The target is a DnaB-like helicase N-terminal domain protein from an Acidobacteriota bacterium: MDEAERHLSTAEMERSLLAALCASALDPQTHAEILERLAVHTYANPDHKVIFGALLKMPRASAQHIRETLSARLTLLGFPDIDVEPIFELAPPSPERIRTLLHQLSR

The starting binder is an antibody Fv: VH: EVQLVESGGGLVQPGGSLRLSCAASGFTFDKAATSWVRQAPGKGLEWVATIFIKGDKIYYLDSVKGRFTISRDSSKNTLYLQMNSLRAEDTAVYYCAPRTRGRGWYWGQGTLVTVSS VL: DIQMTQSPSSLSASVGDRVTITCKASQNIHLSLAWYQQKPGKAPKTLIYLIDTLHTGVPSRFSGSGSGTDFTLTISSLQPEDFATYFCLQHYSGLWTFGQGTKVEIK

Predicted starting complex, target first:
């Protein structure tokens, strides 16, 4: 077992779920579950809260469209200094891992 | 730690000019969107201008458009407000307010501009 | 331009009171709302940004809430150092608008 699987911080779990939202492979039910959890979540990383807010304005945008436009939308929100590359560098989690992350964040 | 020092205020007659400076340490202006905000004596806060990270988007309060110019000098890590054609209504304490490490906005101590005959 | 209507313009309260201050935006400002505290002769201090995120060093008795156009700052148990003027700020689309301010005075 690697350290990332066993010792994710709250901010790392946030980053993983945001990466899942930025990928286009999610079924609609899983996508909705991520949105619902992250909408009520108390963020450890405030930049992740802003990124989530921007993604809510891009429902079902393709991964390519999100990659091309997210920084511009963050600038529109008044946060032009947020670095989105950590979200795009991360491989999106599997559906099984998403379920685990959602459960861990609910506790 | 973020430190901000505004300077360049003073007494000036209507129609005159002043250049305000805001020197920063603890962050760099070309990595932060930064605003000038003013407060007339006994009044509330009024936004004056914003410059974005790339310097390619600049916004002004309507009443100062054409008279004030926001700029920065990356080599000196300093933000400027060039104020021309000053009017009595421009009398205020002027603050610079960058978005900083706490993801909120820090404020300097301000510099007083008095426009009076 | 986006207008911010802040209420009340002043209030009197005692140490230990719960204080609520509201701001209403003329249009949806998304997450782009902050709260400031200012004492006489002093520069403003950031209290809250992103609607409900406390700035570094702000006591937990301060909280923010709201969404879209309607926002609230709450002080759960007023302390002597909290007698000040409070401002909301919207910063959506790079144009800033402050509320008119709320002066919190000792009863």

The site includes helical target residues from Pro46 to Lys57 and from Arg73 to Leu77, plus the loop from Gly78 to Ile82. Numbering is sequential along each chain, and binder residues are marked VH or VL. All structures are computed, and every effect comes from comparing predicted interfaces, with nothing measured.

## Mutant 1

Should VH D30S/F52N bind worse than the parent sequence, here the starting design? Yes, it is predicted to be worse. The replacements remove a charge from CDR-H1 and an aromatic ring from CDR-H2. Neither design has a reliable pose, so contacts offer no explanation.

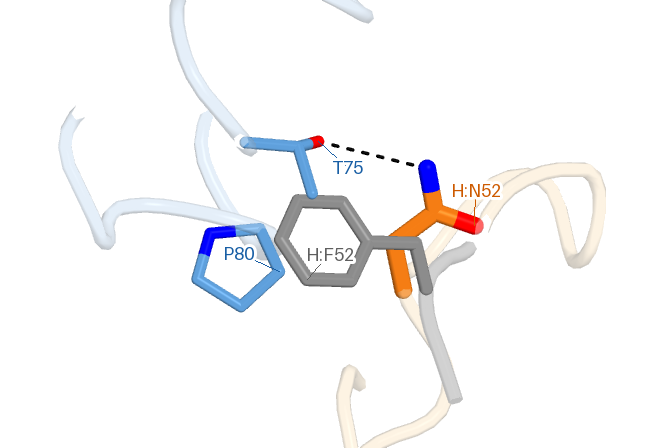
VH F52N near target Thr75 and Pro80, with the old binder laid onto the new pose, the old side chain gray, the new orange and the target blue. In every panel, a dashed line is a polar contact in that particular model; the text follows the consensus of the predictions, so the two can differ.

## Mutant 2

Is VL Y92H predicted to be the better binder? No, it is predicted to be worse. This CDR-L3 position receives a smaller, more polar ring, and the binder's placement remains uncertain.

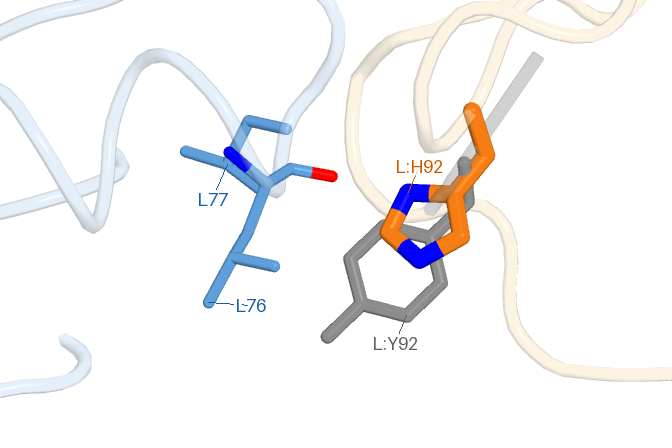
VL Y92H near target Leu76 and Leu77.

## Mutant 3

Is VL Y92E favourable or unfavourable for predicted binding? Unfavourable. Again there is no trustworthy pose to interpret, although both results suggest a preference for tyrosine's larger, more hydrophobic ring. The starting design remains the parent sequence.

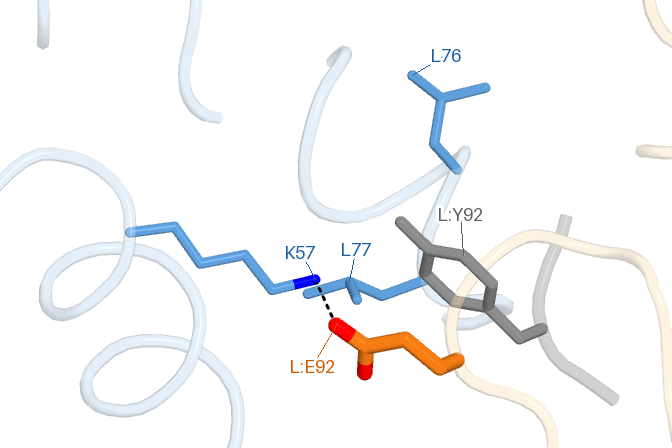
VL Y92E near target Lys57, Leu76 and Leu77.

## Mutant 4

Does VH R101K/G102A improve on the parent sequence? Yes, predicted binding improves greatly, and a well-defined pose emerges. In CDR-H3, VH Lys101 lies against target Asp47, Asp81 and Ile82. VH Ala102 contacts target Pro46, Asp47 and Phe79, and its backbone hydrogen-bonds to Asp47.

Lysine plausibly suits the acidic surroundings, while alanine adds a methyl group and may stiffen the loop. Their contributions cannot be separated, and both are carried forward.

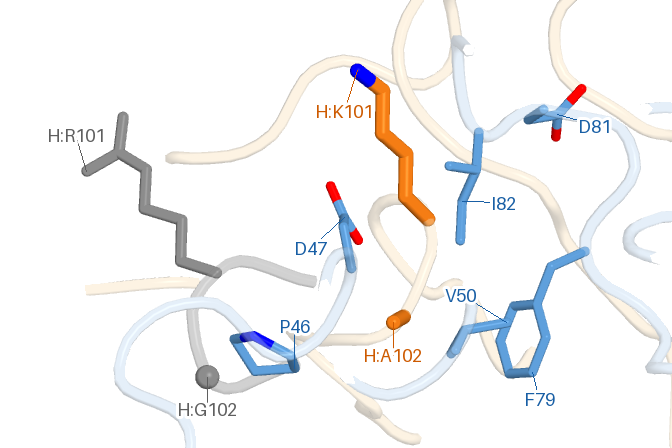
VH R101K/G102A with target Pro46, Asp47, Val50, Phe79, Asp81 and Ile82, the old binder laid onto the new pose.

## Mutant 5

Does VH F52N, on this new parent sequence, damage the interface? Yes, predicted binding suffers badly. VH Phe52 rests on target Pro80 and Asp81, whereas the asparagine mutant has no dependable pose. Aromatic rings pack well against proline, and a small amide probably cannot supply that surface.

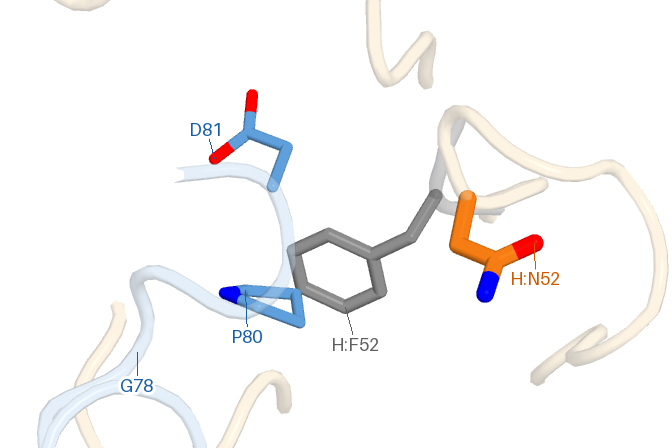
VH F52N with target Gly78, Pro80 and Asp81.

## Mutant 6

How would VH K101I change the interaction? It is predicted to weaken it sharply. VH Lys101 reaches target Asp47, Asp81 and Ile82, but with isoleucine the pose becomes uncertain. A branched, uncharged side chain seems poorly suited to lying between two aspartates.

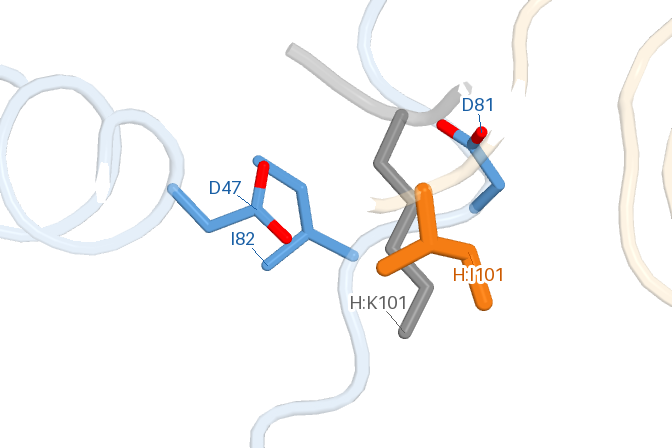
VH K101I with target Asp47, Asp81 and Ile82.

## Mutant 7

Should VL S93N bind worse than the parent sequence? Yes, far worse in the prediction. This CDR-L3 residue keeps its backbone-to-backbone hydrogen bond with target Leu76 and now also packs against it. However, VH Phe52 and VH Ile53 lose their respective packing and backbone hydrogen bond to target Asp81, and VH Lys57 leaves target Pro80. A small shift of the binder may be costing it these CDR-H2 contacts.

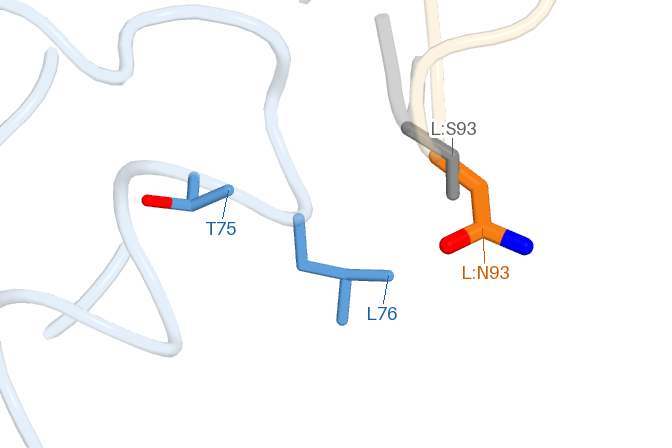
VL S93N with target Thr75 and Leu76.

## Mutant 8

Is VH Y59R with VL S93R predicted to be the better binder? No, it is predicted to be much worse. VH Tyr59 only grazes target Thr75, and arginine there finds no lasting contact. VL Arg93 retains the backbone bond and adds packing on target Leu76, but the same CDR-H2 contacts vanish as with VL S93N. That resemblance points toward VL position 93 without clearing the VH replacement.

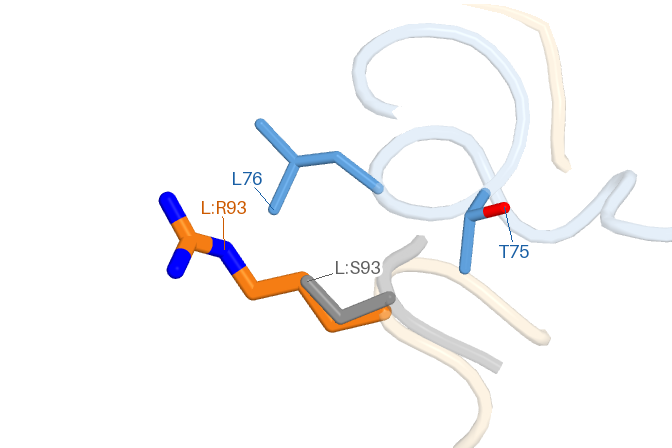
VL S93R with target Thr75 and Leu76.

## Mutant 9

Is VH F52H with VL S93M favourable or unfavourable for predicted binding? Strongly unfavourable. VH His52 keeps phenylalanine's contact with target Pro80 but not with Asp81. VL Met93 preserves the backbone bond and packs against target Leu76.

VH Arg99 gains a salt bridge to target Asp81, and VL His91 a hydrogen bond to the target Gly78 backbone. These apparently fail to offset the losses, which also include VH Ile53's bond to target Asp81, VH Lys57's contact with Pro80 and VH Lys101's with Ile82. Either replacement could be responsible.

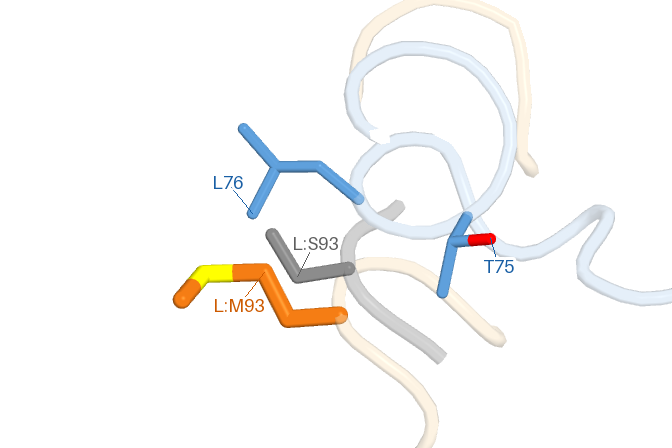
VL S93M with target Thr75 and Leu76.

## Mutant 10

Does VL L50Y improve on the parent sequence? No, predicted binding declines steeply. In CDR-L2, VL Leu50 nestles among target Pro46, Lys49, Val50 and Phe79, with a backbone hydrogen bond to Lys49. Tyrosine leaves no reliable pose, perhaps because its long, rigid ring fits this largely hydrophobic patch poorly.

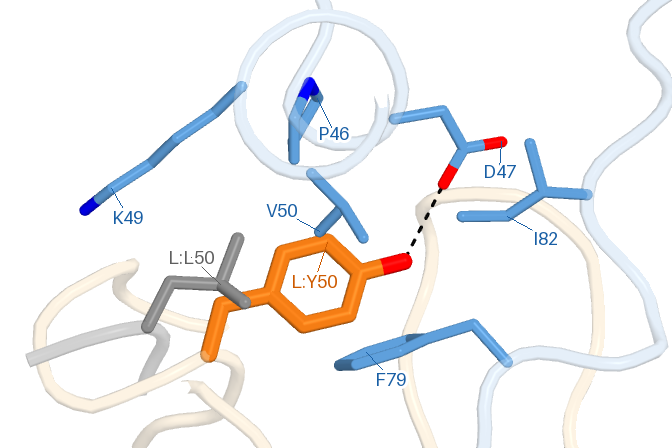
VL L50Y with target Pro46, Asp47, Lys49, Val50, Phe79 and Ile82.

## Mutant 11

Does VL L31S/D52N damage the interface? Yes, predicted binding suffers heavily, and the pose is no longer secure. In the parent sequence, VL Leu31 of CDR-L1 covers target Lys49 and Val50, while VL Asp52 of CDR-L2 forms a salt bridge with Lys49. Serine gives up hydrophobic surface and asparagine gives up charge, so either or both may matter.

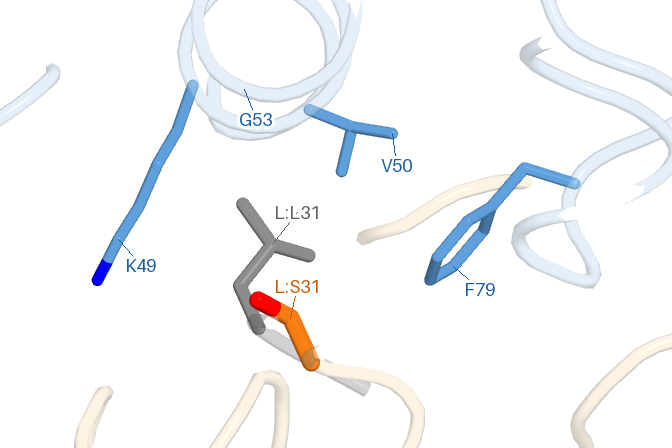
VL L31S with target Lys49, Val50, Gly53 and Phe79.

## Mutant 12

How would VL D52W alone change the interaction? It is predicted to weaken it greatly. Tryptophan cannot form aspartate's salt bridge to target Lys49, and the binder again lacks a convincing placement. Both mutants that remove this charge fare badly, suggesting that it matters, though bulk may contribute here.

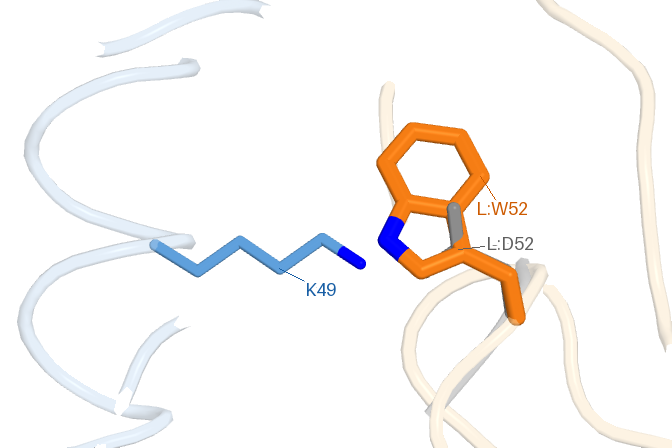
VL D52W with target Lys49, the mutant laid onto the earlier design's pose.

## Mutant 13

Should VH W105E with VL S93N bind worse than the parent sequence? No, it is predicted to bind better. In CDR-H3, VH Trp105 packs against target Phe79, while glutamate makes no persistent target contact. VL Asn93 keeps the backbone bond to target Leu76, this time without the CDR-H2 losses.

Since VL S93N alone is much worse on the same parent sequence, VH W105E makes the difference in this pairing, although it is not tested alone. The contacts do not reveal why it helps. Both replacements are carried forward.

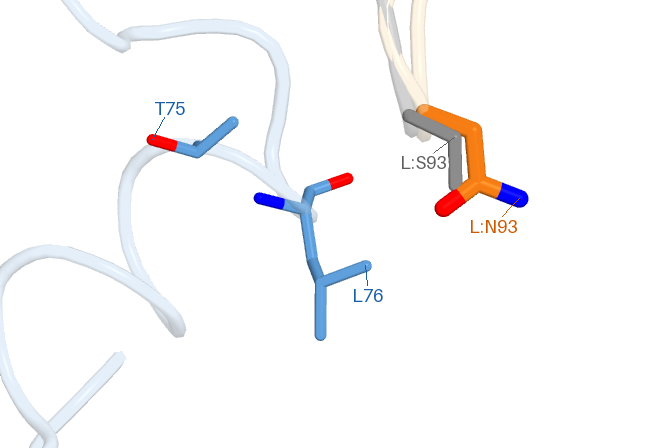
VL S93N with target Thr75 and Leu76.

## Mutant 14

Is VL H30E predicted to be the better binder? Yes, it is predicted to be better. In CDR-L1, VL His30 touches target Lys57 and Leu77. Glutamate keeps Leu77 and trades the Lys57 contact for a salt bridge to target Arg73, while VL His91 gains a hydrogen bond to the Leu77 backbone. A negative charge probably complements this basic edge of the site. This mutant becomes the parent sequence.

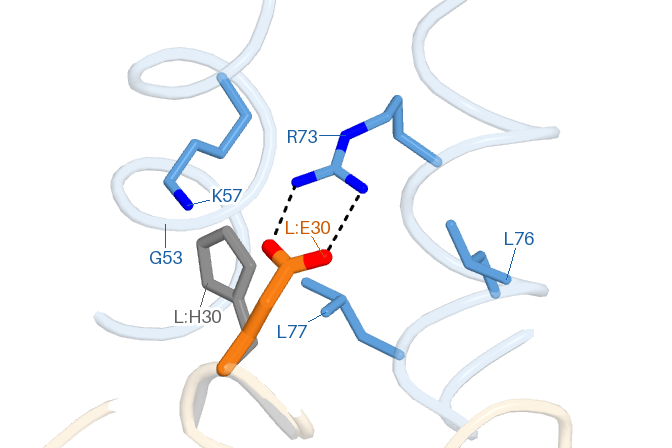
VL H30E with target Gly53, Lys57, Arg73, Leu76 and Leu77.

## Mutant 15

Is VL Y49W/L50Y favourable or unfavourable for predicted binding? Very unfavourable. Framework VL Tyr49 touches only target Pro46, whereas tryptophan also reaches Val50 and Phe79. VL Tyr50 still packs on target Lys49, Val50 and Phe79, but loses Pro46 and exchanges the hydrogen bond to Lys49 for one to the Val50 backbone. VL Leu31 also gains contact with target Gly53.

Meanwhile, VH Lys101 loses target Asp47, and VH Ala102 loses both Pro46 and its bond to Asp47. The larger rings may crowd CDR-H3 away, and neither is kept.

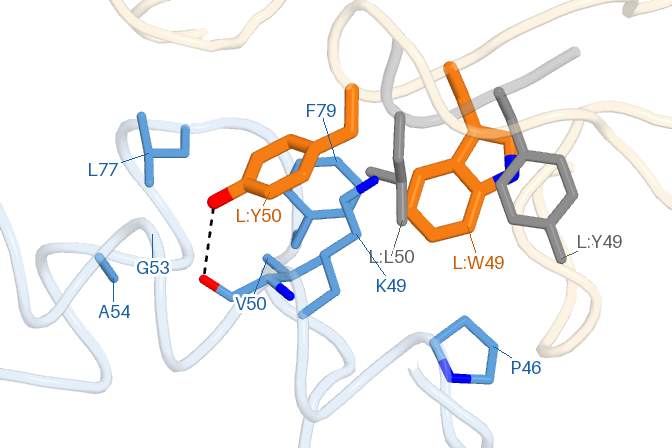
VL Y49W/L50Y with target Pro46, Lys49, Val50, Gly53, Ala54, Leu77 and Phe79.

## What the predictions favour

The best design is mutant 14, carrying VH R101K/G102A/W105E and VL H30E/S93N. It has a confidently modelled interface and is predicted to bind far better than the start.

Its sequence is: VH: EVQLVESGGGLVQPGGSLRLSCAASGFTFDKAATSWVRQAPGKGLEWVATIFIKGDKIYYLDSVKGRFTISRDSSKNTLYLQMNSLRAEDTAVYYCAPRTKARGEYWGQGTLVTVSS VL: DIQMTQSPSSLSASVGDRVTITCKASQNIELSLAWYQQKPGKAPKTLIYLIDTLHTGVPSRFSGSGSGTDFTLTISSLQPEDFATYFCLQHYNGLWTFGQGTKVEIK

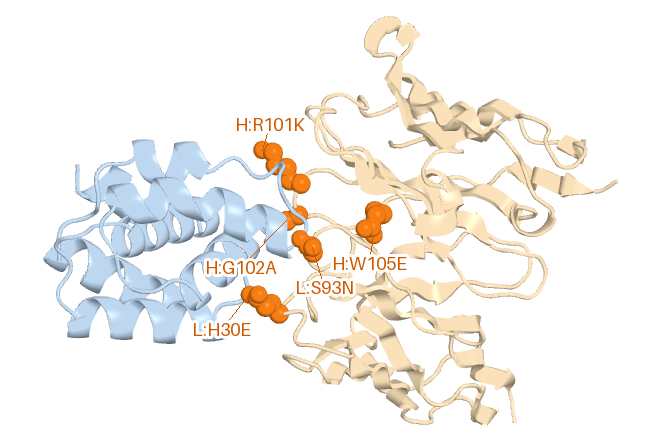
The final complex, with the target pale blue, the binder pale orange and side chains that differ from the start as orange spheres.

Around target Pro46, Asp47 and Phe79, the predictions favour lysine at VH 101 paired with a small alanine at VH 102. Target Lys49 and Val50 suit leucines at VL 31 and VL 50, with aspartate at VL 52 to pair with the lysine. Target Arg73 suits glutamate at VL 30. Target Pro80 and Asp81 call for phenylalanine at VH 52, supported by VH Ile53 and VH Lys57. Target Leu76 and Leu77 are covered by VL Tyr92, with a backbone bond from VL 93 to Leu76.

The predictions argue against tyrosine at VL 50, isoleucine at VH 101, polar replacements at VH 52 or VL 92, and losing the charge at VL 52. Enlarging VL 93 is favoured only as asparagine alongside VH Glu105. Extra contacts at one position are a poor guide when contacts elsewhere are lost, especially those with target Asp47, Pro80 and Asp81.